Biochemist: The target is a polyketide cyclase from Nocardioides.

Target sequence: MDVPFPVSSEAAFDYLVDPVHRPEWQSSLRRVEDVDGEPRVGQTWTDVTVPGLRPAMETTVLERPRRWSERGTWRGVAATLTLTFADAPGGCTVHADFAITGRGPLGPALRLLTVASRPAVRADLRRAAEILGKR

Starting binder: DKELARIFYEMLEEDYKAPPEEKQEIRDRYAKEFVKRIVEISGRTFSKEEIDEMISMFTDLFAQPGYYYNLLKEKAEAEANQ

Here is the predicted structure of the unmutated complex.
Amino acid sequence: MDVPFPVSSEAAFDYLVDPVHRPEWQSSLRRVEDVDGEPRVGQTWTDVTVPGLRPAMETTVLERPRRWSERGTWRGVAATLTLTFADAPGGCTVHADFAITGRGPLGPALRLLTVASRPAVRADLRRAAEILGKR
Amino acid sequence: DKELARIFYEMLEEDYKAPPEEKQEIRDRYAKEFVKRIVEISGRTFSKEEIDEMISMFTDLFAQPGYYYNLLKEKAEAEANQ
């Protein structure tokens, strides 16, 4: 899914990939904790969701300013988000690939939740674009 | 799977309308139904402990309702436009 941003790929990348900023734009998060250093492959942190779930998070790809990916794990369920950035008139376009995976018997249910999550991921990225557009 | 989707949408509709103190019972009830369908699709036998773990997992996953409420809005708009 694609979301337009009113800032350069570099500016959008630097904002979106830093976990310190994530609670500002991701609606499911209350806060982040235990952020390990600066954005890099292998950076870890803990998300704290609104109801109190605590996925363990890791940055798995960081190719500034074009591509970034993270993996979160919780009770054997994994979520991956990959963002790719393309220059566009007036700023950039951010493309998001999101998937939830897990044990074989859970497959059909996690595919349903993956599809069900897409509107929220898009809305969160639109929120980030709004924030950056005010700066 | 259509039956998993039906269970999930019904849970969201009931959860959205319910007062906060009733939401947990709703999530628990639908989590049990959801897991029952997962077991049916898989075709294998699960221990009581495995089933209880799956129910607990989906109860927690269903506890983030704002993430999914946009689906209800989209459905209501589609029905209003018929």

Structural biologist: These structures and binding effects are model predictions, so experiments might show something different.

Biochemist: The first step makes L4→V in binder helix 1 and F58→E in helix 3. L4 touches target P108 and A109, and F58 touches target L106 and A109. What happens?

Structural biologist: Predicted binding is much weaker, so the starting binder remains our reference. The pose shifts, and both new residues only graze the target. Burying a charge and shortening the leucine could each contribute.

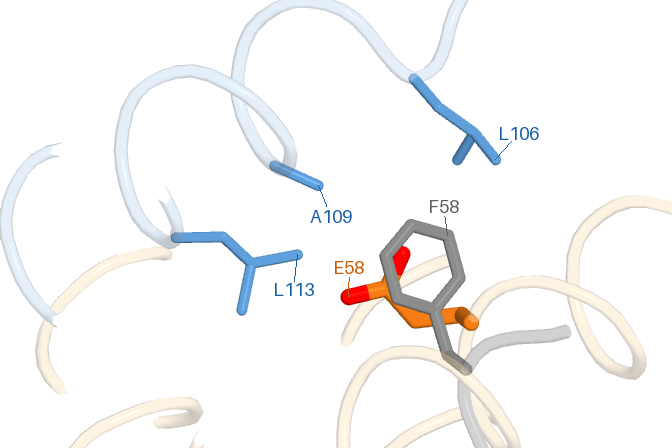
F58→E near target L106, A109 and L113, with the old side chain gray, the new orange and target residues blue. These views use one predicted model apiece and draw its polar contacts as dashes; only those that persist from model to model count as bonds in the text.

Biochemist: What about E53→Q and D60→S in helix 3? E53 grazes target R75, while D60 salt-bridges it and contacts target L53 and W74.

Structural biologist: Predicted binding is about the same. S60 keeps only W74, while Q53 makes a backbone hydrogen bond with R75. The salt bridge may be dispensable, or new contacts may compensate.

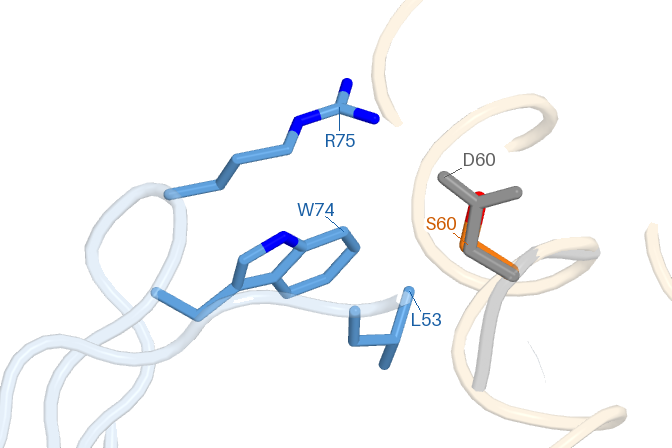
D60→S beside target L53, W74 and R75.

Biochemist: And E74→R, further along helix 3, where the glutamate rests against target P119?

Structural biologist: A predicted gain, and this becomes the reference. R74 has no steady target contact, but binder F58, L61 and P65 pick up target L110, L113 and S28, respectively. The benefit may be indirect.

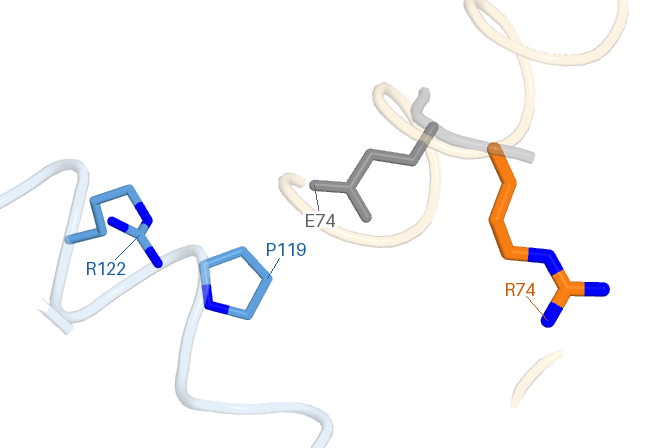
E74→R near target P119 and R122.

Biochemist: Next come A63→G and Q64→R in helix 3. Both original residues touch target P51, and Q64 also meets target L53.

Structural biologist: The predicted loss is large, and the binder cannot be placed reliably. Glycine may loosen the helix, or arginine may suit this nonpolar patch poorly.

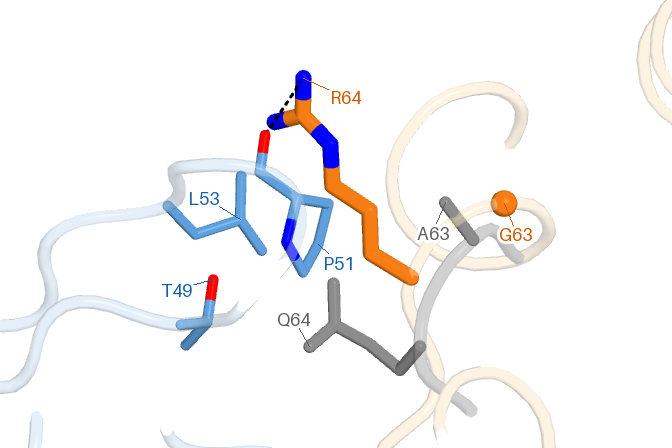
A63→G and Q64→R beside target T49, P51 and L53.

Biochemist: How about I38→Y in helix 2 with N70→W in helix 3? I38 contacts target A109; N70 touches target P119 and hydrogen-bonds to the target's A116 backbone.

Structural biologist: Predicted binding is far weaker. Y38 hydrogen-bonds to the target's P105 backbone, W70 finds no steady partner, and the pose shifts, separating binder L4 and I41 from target P108. The added bulk may displace the binder.

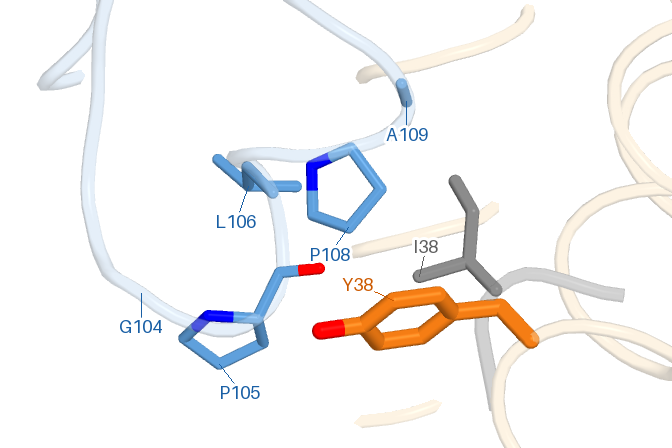
I38→Y near target P105, L106, P108 and A109.

Biochemist: Suppose we pair L4→D with M57→Q in helix 3? L4 lies against target P108 and A109, and M57 against target W74, R75, V77 and L106.

Structural biologist: That brings a large predicted loss, with no dependable binding arrangement. Both substitutions put polar groups into mostly hydrophobic contacts, so either could be responsible.

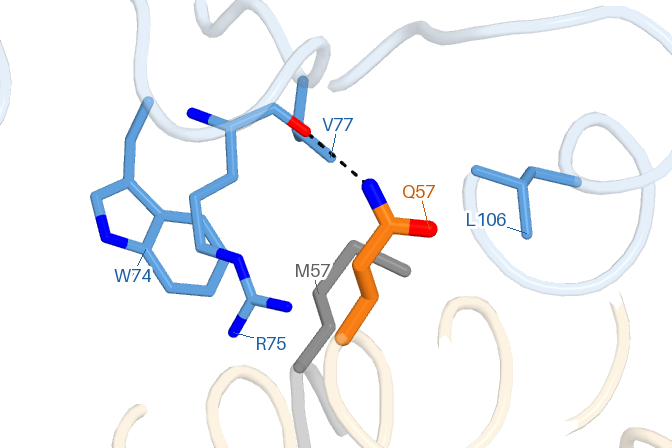
M57→Q among target W74, R75, V77 and L106.

Biochemist: And F8→K in helix 1 with N70→E? F8 covers target L112, L113 and A116, while N70 meets target A116 and P119.

Structural biologist: Much weaker predicted binding, and the placement is uncertain. Lysine probably replaces the ring poorly on that greasy surface, though the glutamate could also matter.

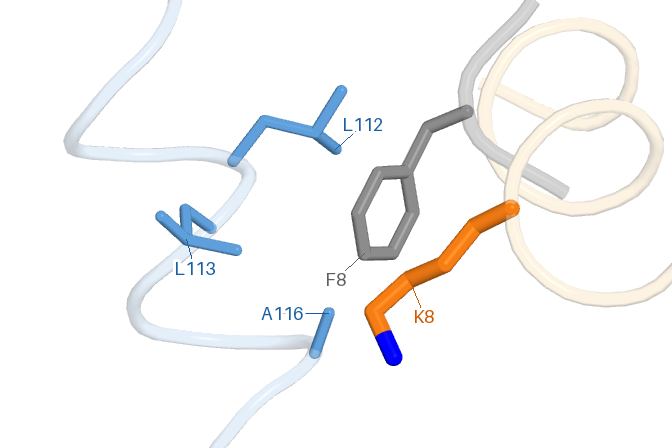
F8→K beside target L112, L113 and A116.

Biochemist: What of Q64→F and Y67→K in helix 3? Q64 touches target P51 and L53, and Y67 touches target L113, A116 and S117.

Structural biologist: Predicted binding is weaker. F64 keeps both partners and adds target T49, but K67 trades the tyrosine's packing for a hydrogen bond to the target's S27 backbone. That trade may be costly.

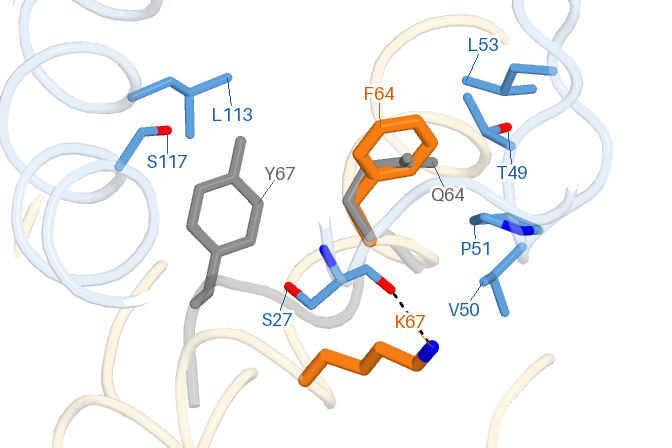
Q64→F and Y67→K with target S27, T49, P51, L53, L113 and S117.

Biochemist: Now L61→N alone, in helix 3, where leucine contacts target W74 and L113.

Structural biologist: This substitution causes a large predicted loss by itself, leaving no trustworthy pose. Asparagine is similar in size but polar, which suggests the site needs hydrophobic packing.

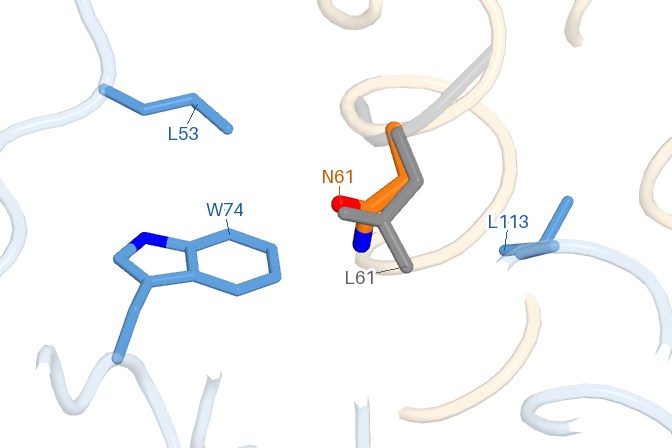
L61→N laid onto the earlier pose, near target L53, W74 and L113.

Biochemist: What does M57→W do, given methionine's contacts with target W74, R75, V77 and L106?

Structural biologist: It makes predicted binding far weaker, and no convincing complex emerges. Hydrophobicity alone seems insufficient: a rigid indole probably cannot fit where flexible methionine does.

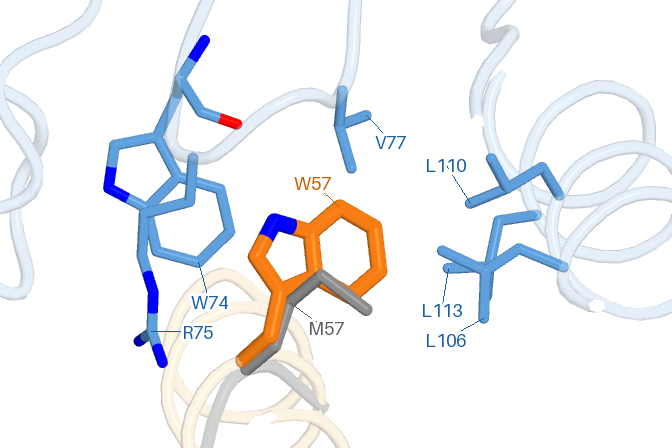
M57→W laid onto the earlier pose, among target W74, R75, V77 and L106.

Biochemist: Then F8→V with Q64→R? F8 sits on target L112, L113 and A116, and Q64 on target P51 and L53.

Structural biologist: Another large predicted loss, with the binding geometry unresolved. Valine may be too short to replace the ring, but R64 appears in an earlier loss too, so the blame is unclear.

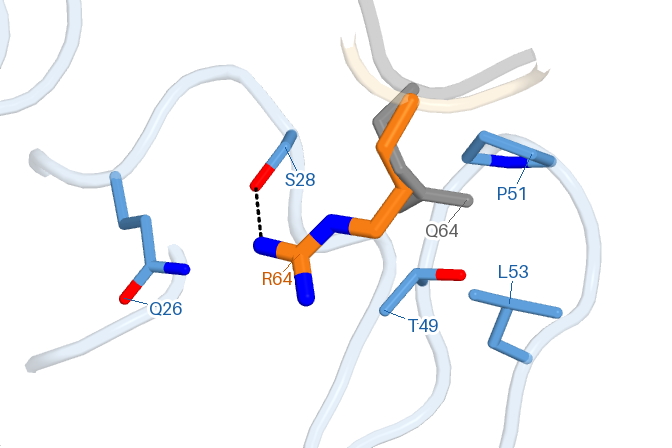
Q64→R near target S28, T49, P51 and L53.

Biochemist: Consider R44→Q, in the loop after helix 2, with N70→F. R44 leans on target P105, and N70 contacts target A116 and P119.

Structural biologist: Predicted binding is stronger, and both join R74 in the reference. Q44 only brushes P105, and F70 has no persistent target contact, so the contacts don't explain the gain.

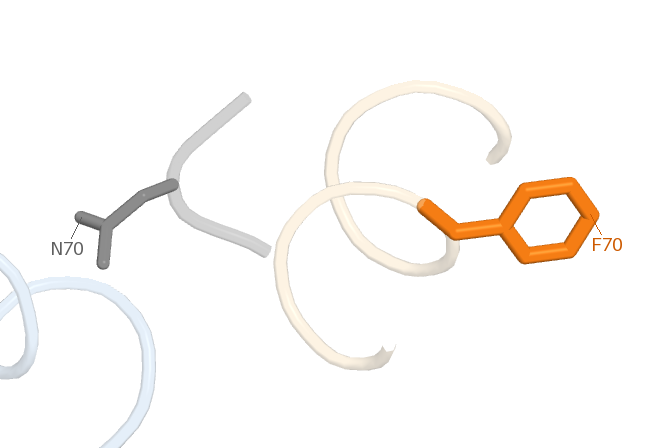
N70→F, with the old binder laid onto the new pose and no target residue close enough to draw.

Biochemist: How do F58→L and L72→Y fare in helix 3? F58 spans target L106, A109 and L110; L72 skims target A120 and A123.

Structural biologist: They give a large predicted loss. L58 retains only L106, Y72 grazes target P119, and binder L4 and I38 lose target A109. The phenyl ring may support the surrounding packing, although neither step changing F58 isolates it.

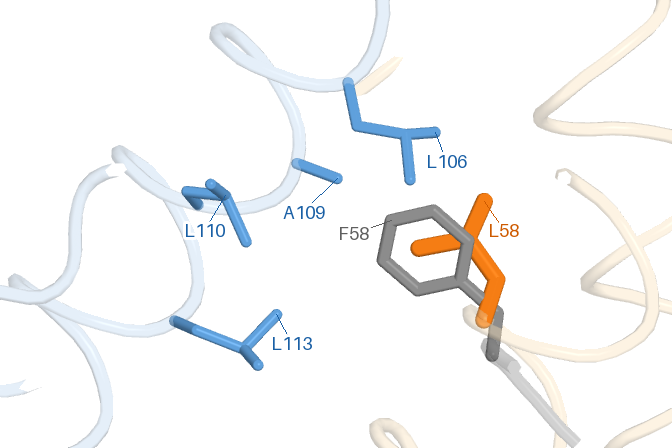
F58→L beside target L106, A109, L110 and L113.

Biochemist: And P65→Y with Y68→L, in the same helix? P65 now lacks a steady target contact. Y68 hydrogen-bonds to target S28 and D124 and touches target A120.

Structural biologist: A predicted gain, and both enter the reference. Y65 lies against target L113, A116 and S117, hydrogen-bonding to S117 and the L113 backbone. L68 keeps S28 and A120 but loses the hydrogen bonds. The new tyrosine contacts plausibly help, and removing proline may steady the helix.

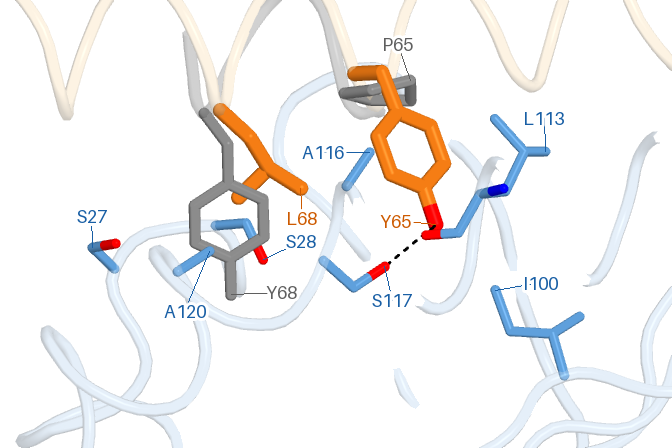
P65→Y and Y68→L with target S28, L113, A116, S117 and A120.

Biochemist: What about Q64→L? The glutamine now hydrogen-bonds to target S28 and T49 and nestles against target T49, P51 and L53.

Structural biologist: Predicted binding is essentially unchanged. L64 keeps only P51, while binder F58 gains target L110 and binder D60 gains target L53, perhaps offsetting the lost bonds.

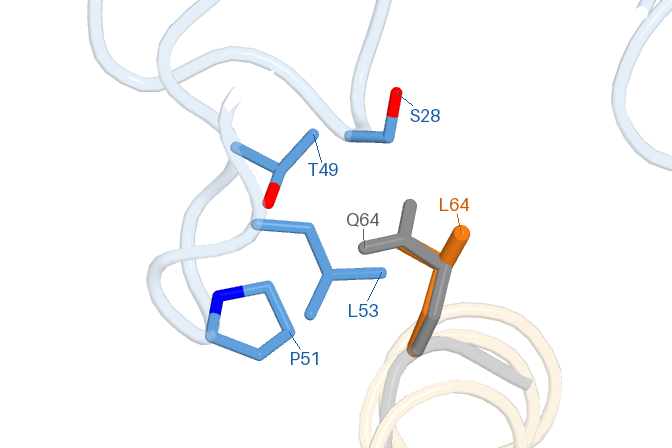
Q64→L near target S28, T49, P51 and L53.

Biochemist: And Q64→I, starting from those same glutamine contacts?

Structural biologist: Again the prediction holds level. Isoleucine preserves the packing against target T49, P51 and L53, suggesting that the hydrogen bonds are optional.

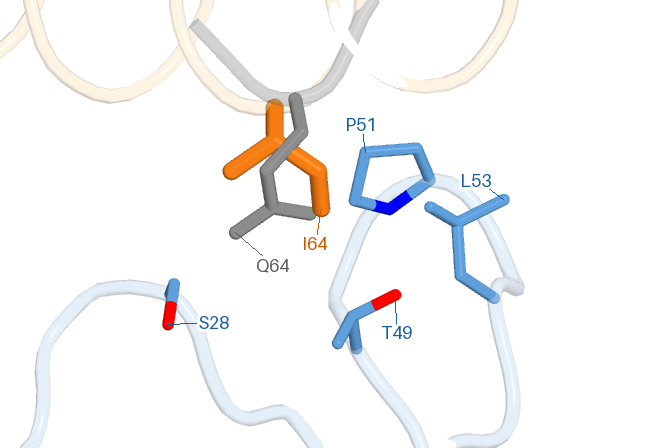
Q64→I near target S28, T49, P51 and L53.

Biochemist: What follows from L72→M, where leucine now touches target P119 and A120?

Structural biologist: No appreciable predicted change. Methionine keeps P119 and swaps A120 for target A123, apparently an even exchange of nonpolar contacts.

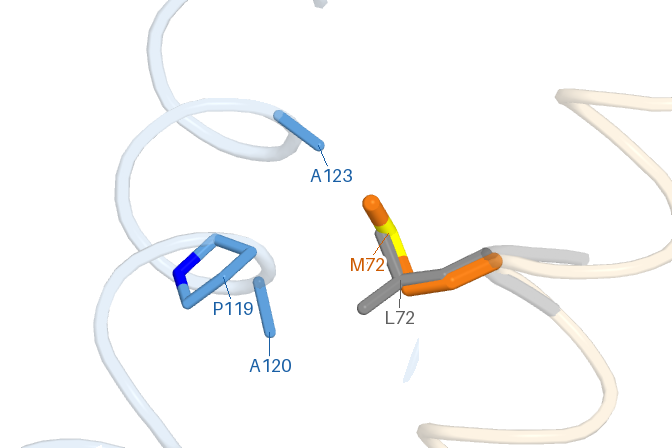
L72→M beside target P119, A120 and A123.

Biochemist: And I41→Y in helix 2 with Q64→T? I41 touches target P108, and Q64 meets target S28, T49, P51 and L53.

Structural biologist: Predicted binding stays similar, so the reference stands. Y41 keeps P108 and hydrogen-bonds to the target's P105 backbone, while T64 hardly reaches P51 and L53. The effects may be small or may cancel.

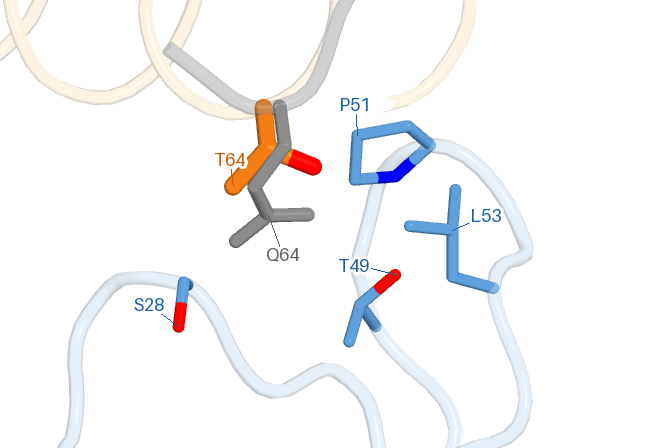
Q64→T near target S28, T49, P51 and L53.

Biochemist: Which design is best overall?

Structural biologist: The one carrying R44→Q, P65→Y, Y68→L, N70→F and E74→R, whose predicted binding is far stronger than the starting binder's.

Final binder: DKELARIFYEMLEEDYKAPPEEKQEIRDRYAKEFVKRIVEISGQTFSKEEIDEMISMFTDLFAQYGYLYFLLKRKAEAEANQ

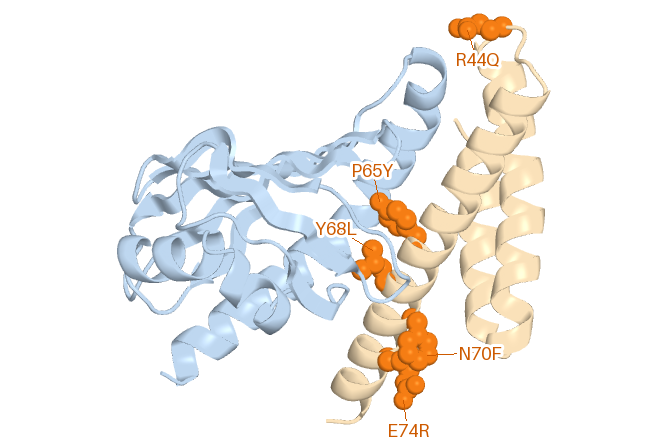
The final complex, with the target pale blue, the binder pale orange and side chains that differ from the start as orange spheres.

Biochemist: So what does this target want from a binder?

Structural biologist: The predictions favor well-fitted hydrophobic side chains against target W74 and the helical surface from P105 to A120. The clearest cases are a flexible methionine at binder position 57 and a nonpolar leucine at 61. Paired substitutions also support aromatic F8 and F58, aliphatic L4 and I38, and a tyrosine at 65 that both packs and hydrogen-bonds, alongside L68.

Binder position 64 accepts glutamine, leucine or isoleucine, and 72 accepts leucine or methionine. Q44, F70 and R74 come with predicted gains that their own contacts don't explain. The predictions argue against polar or charged residues in the hydrophobic patch and tryptophan at 57 and, less certainly, against smaller side chains at 8 or 58, tyrosine at 38 and arginine at 64.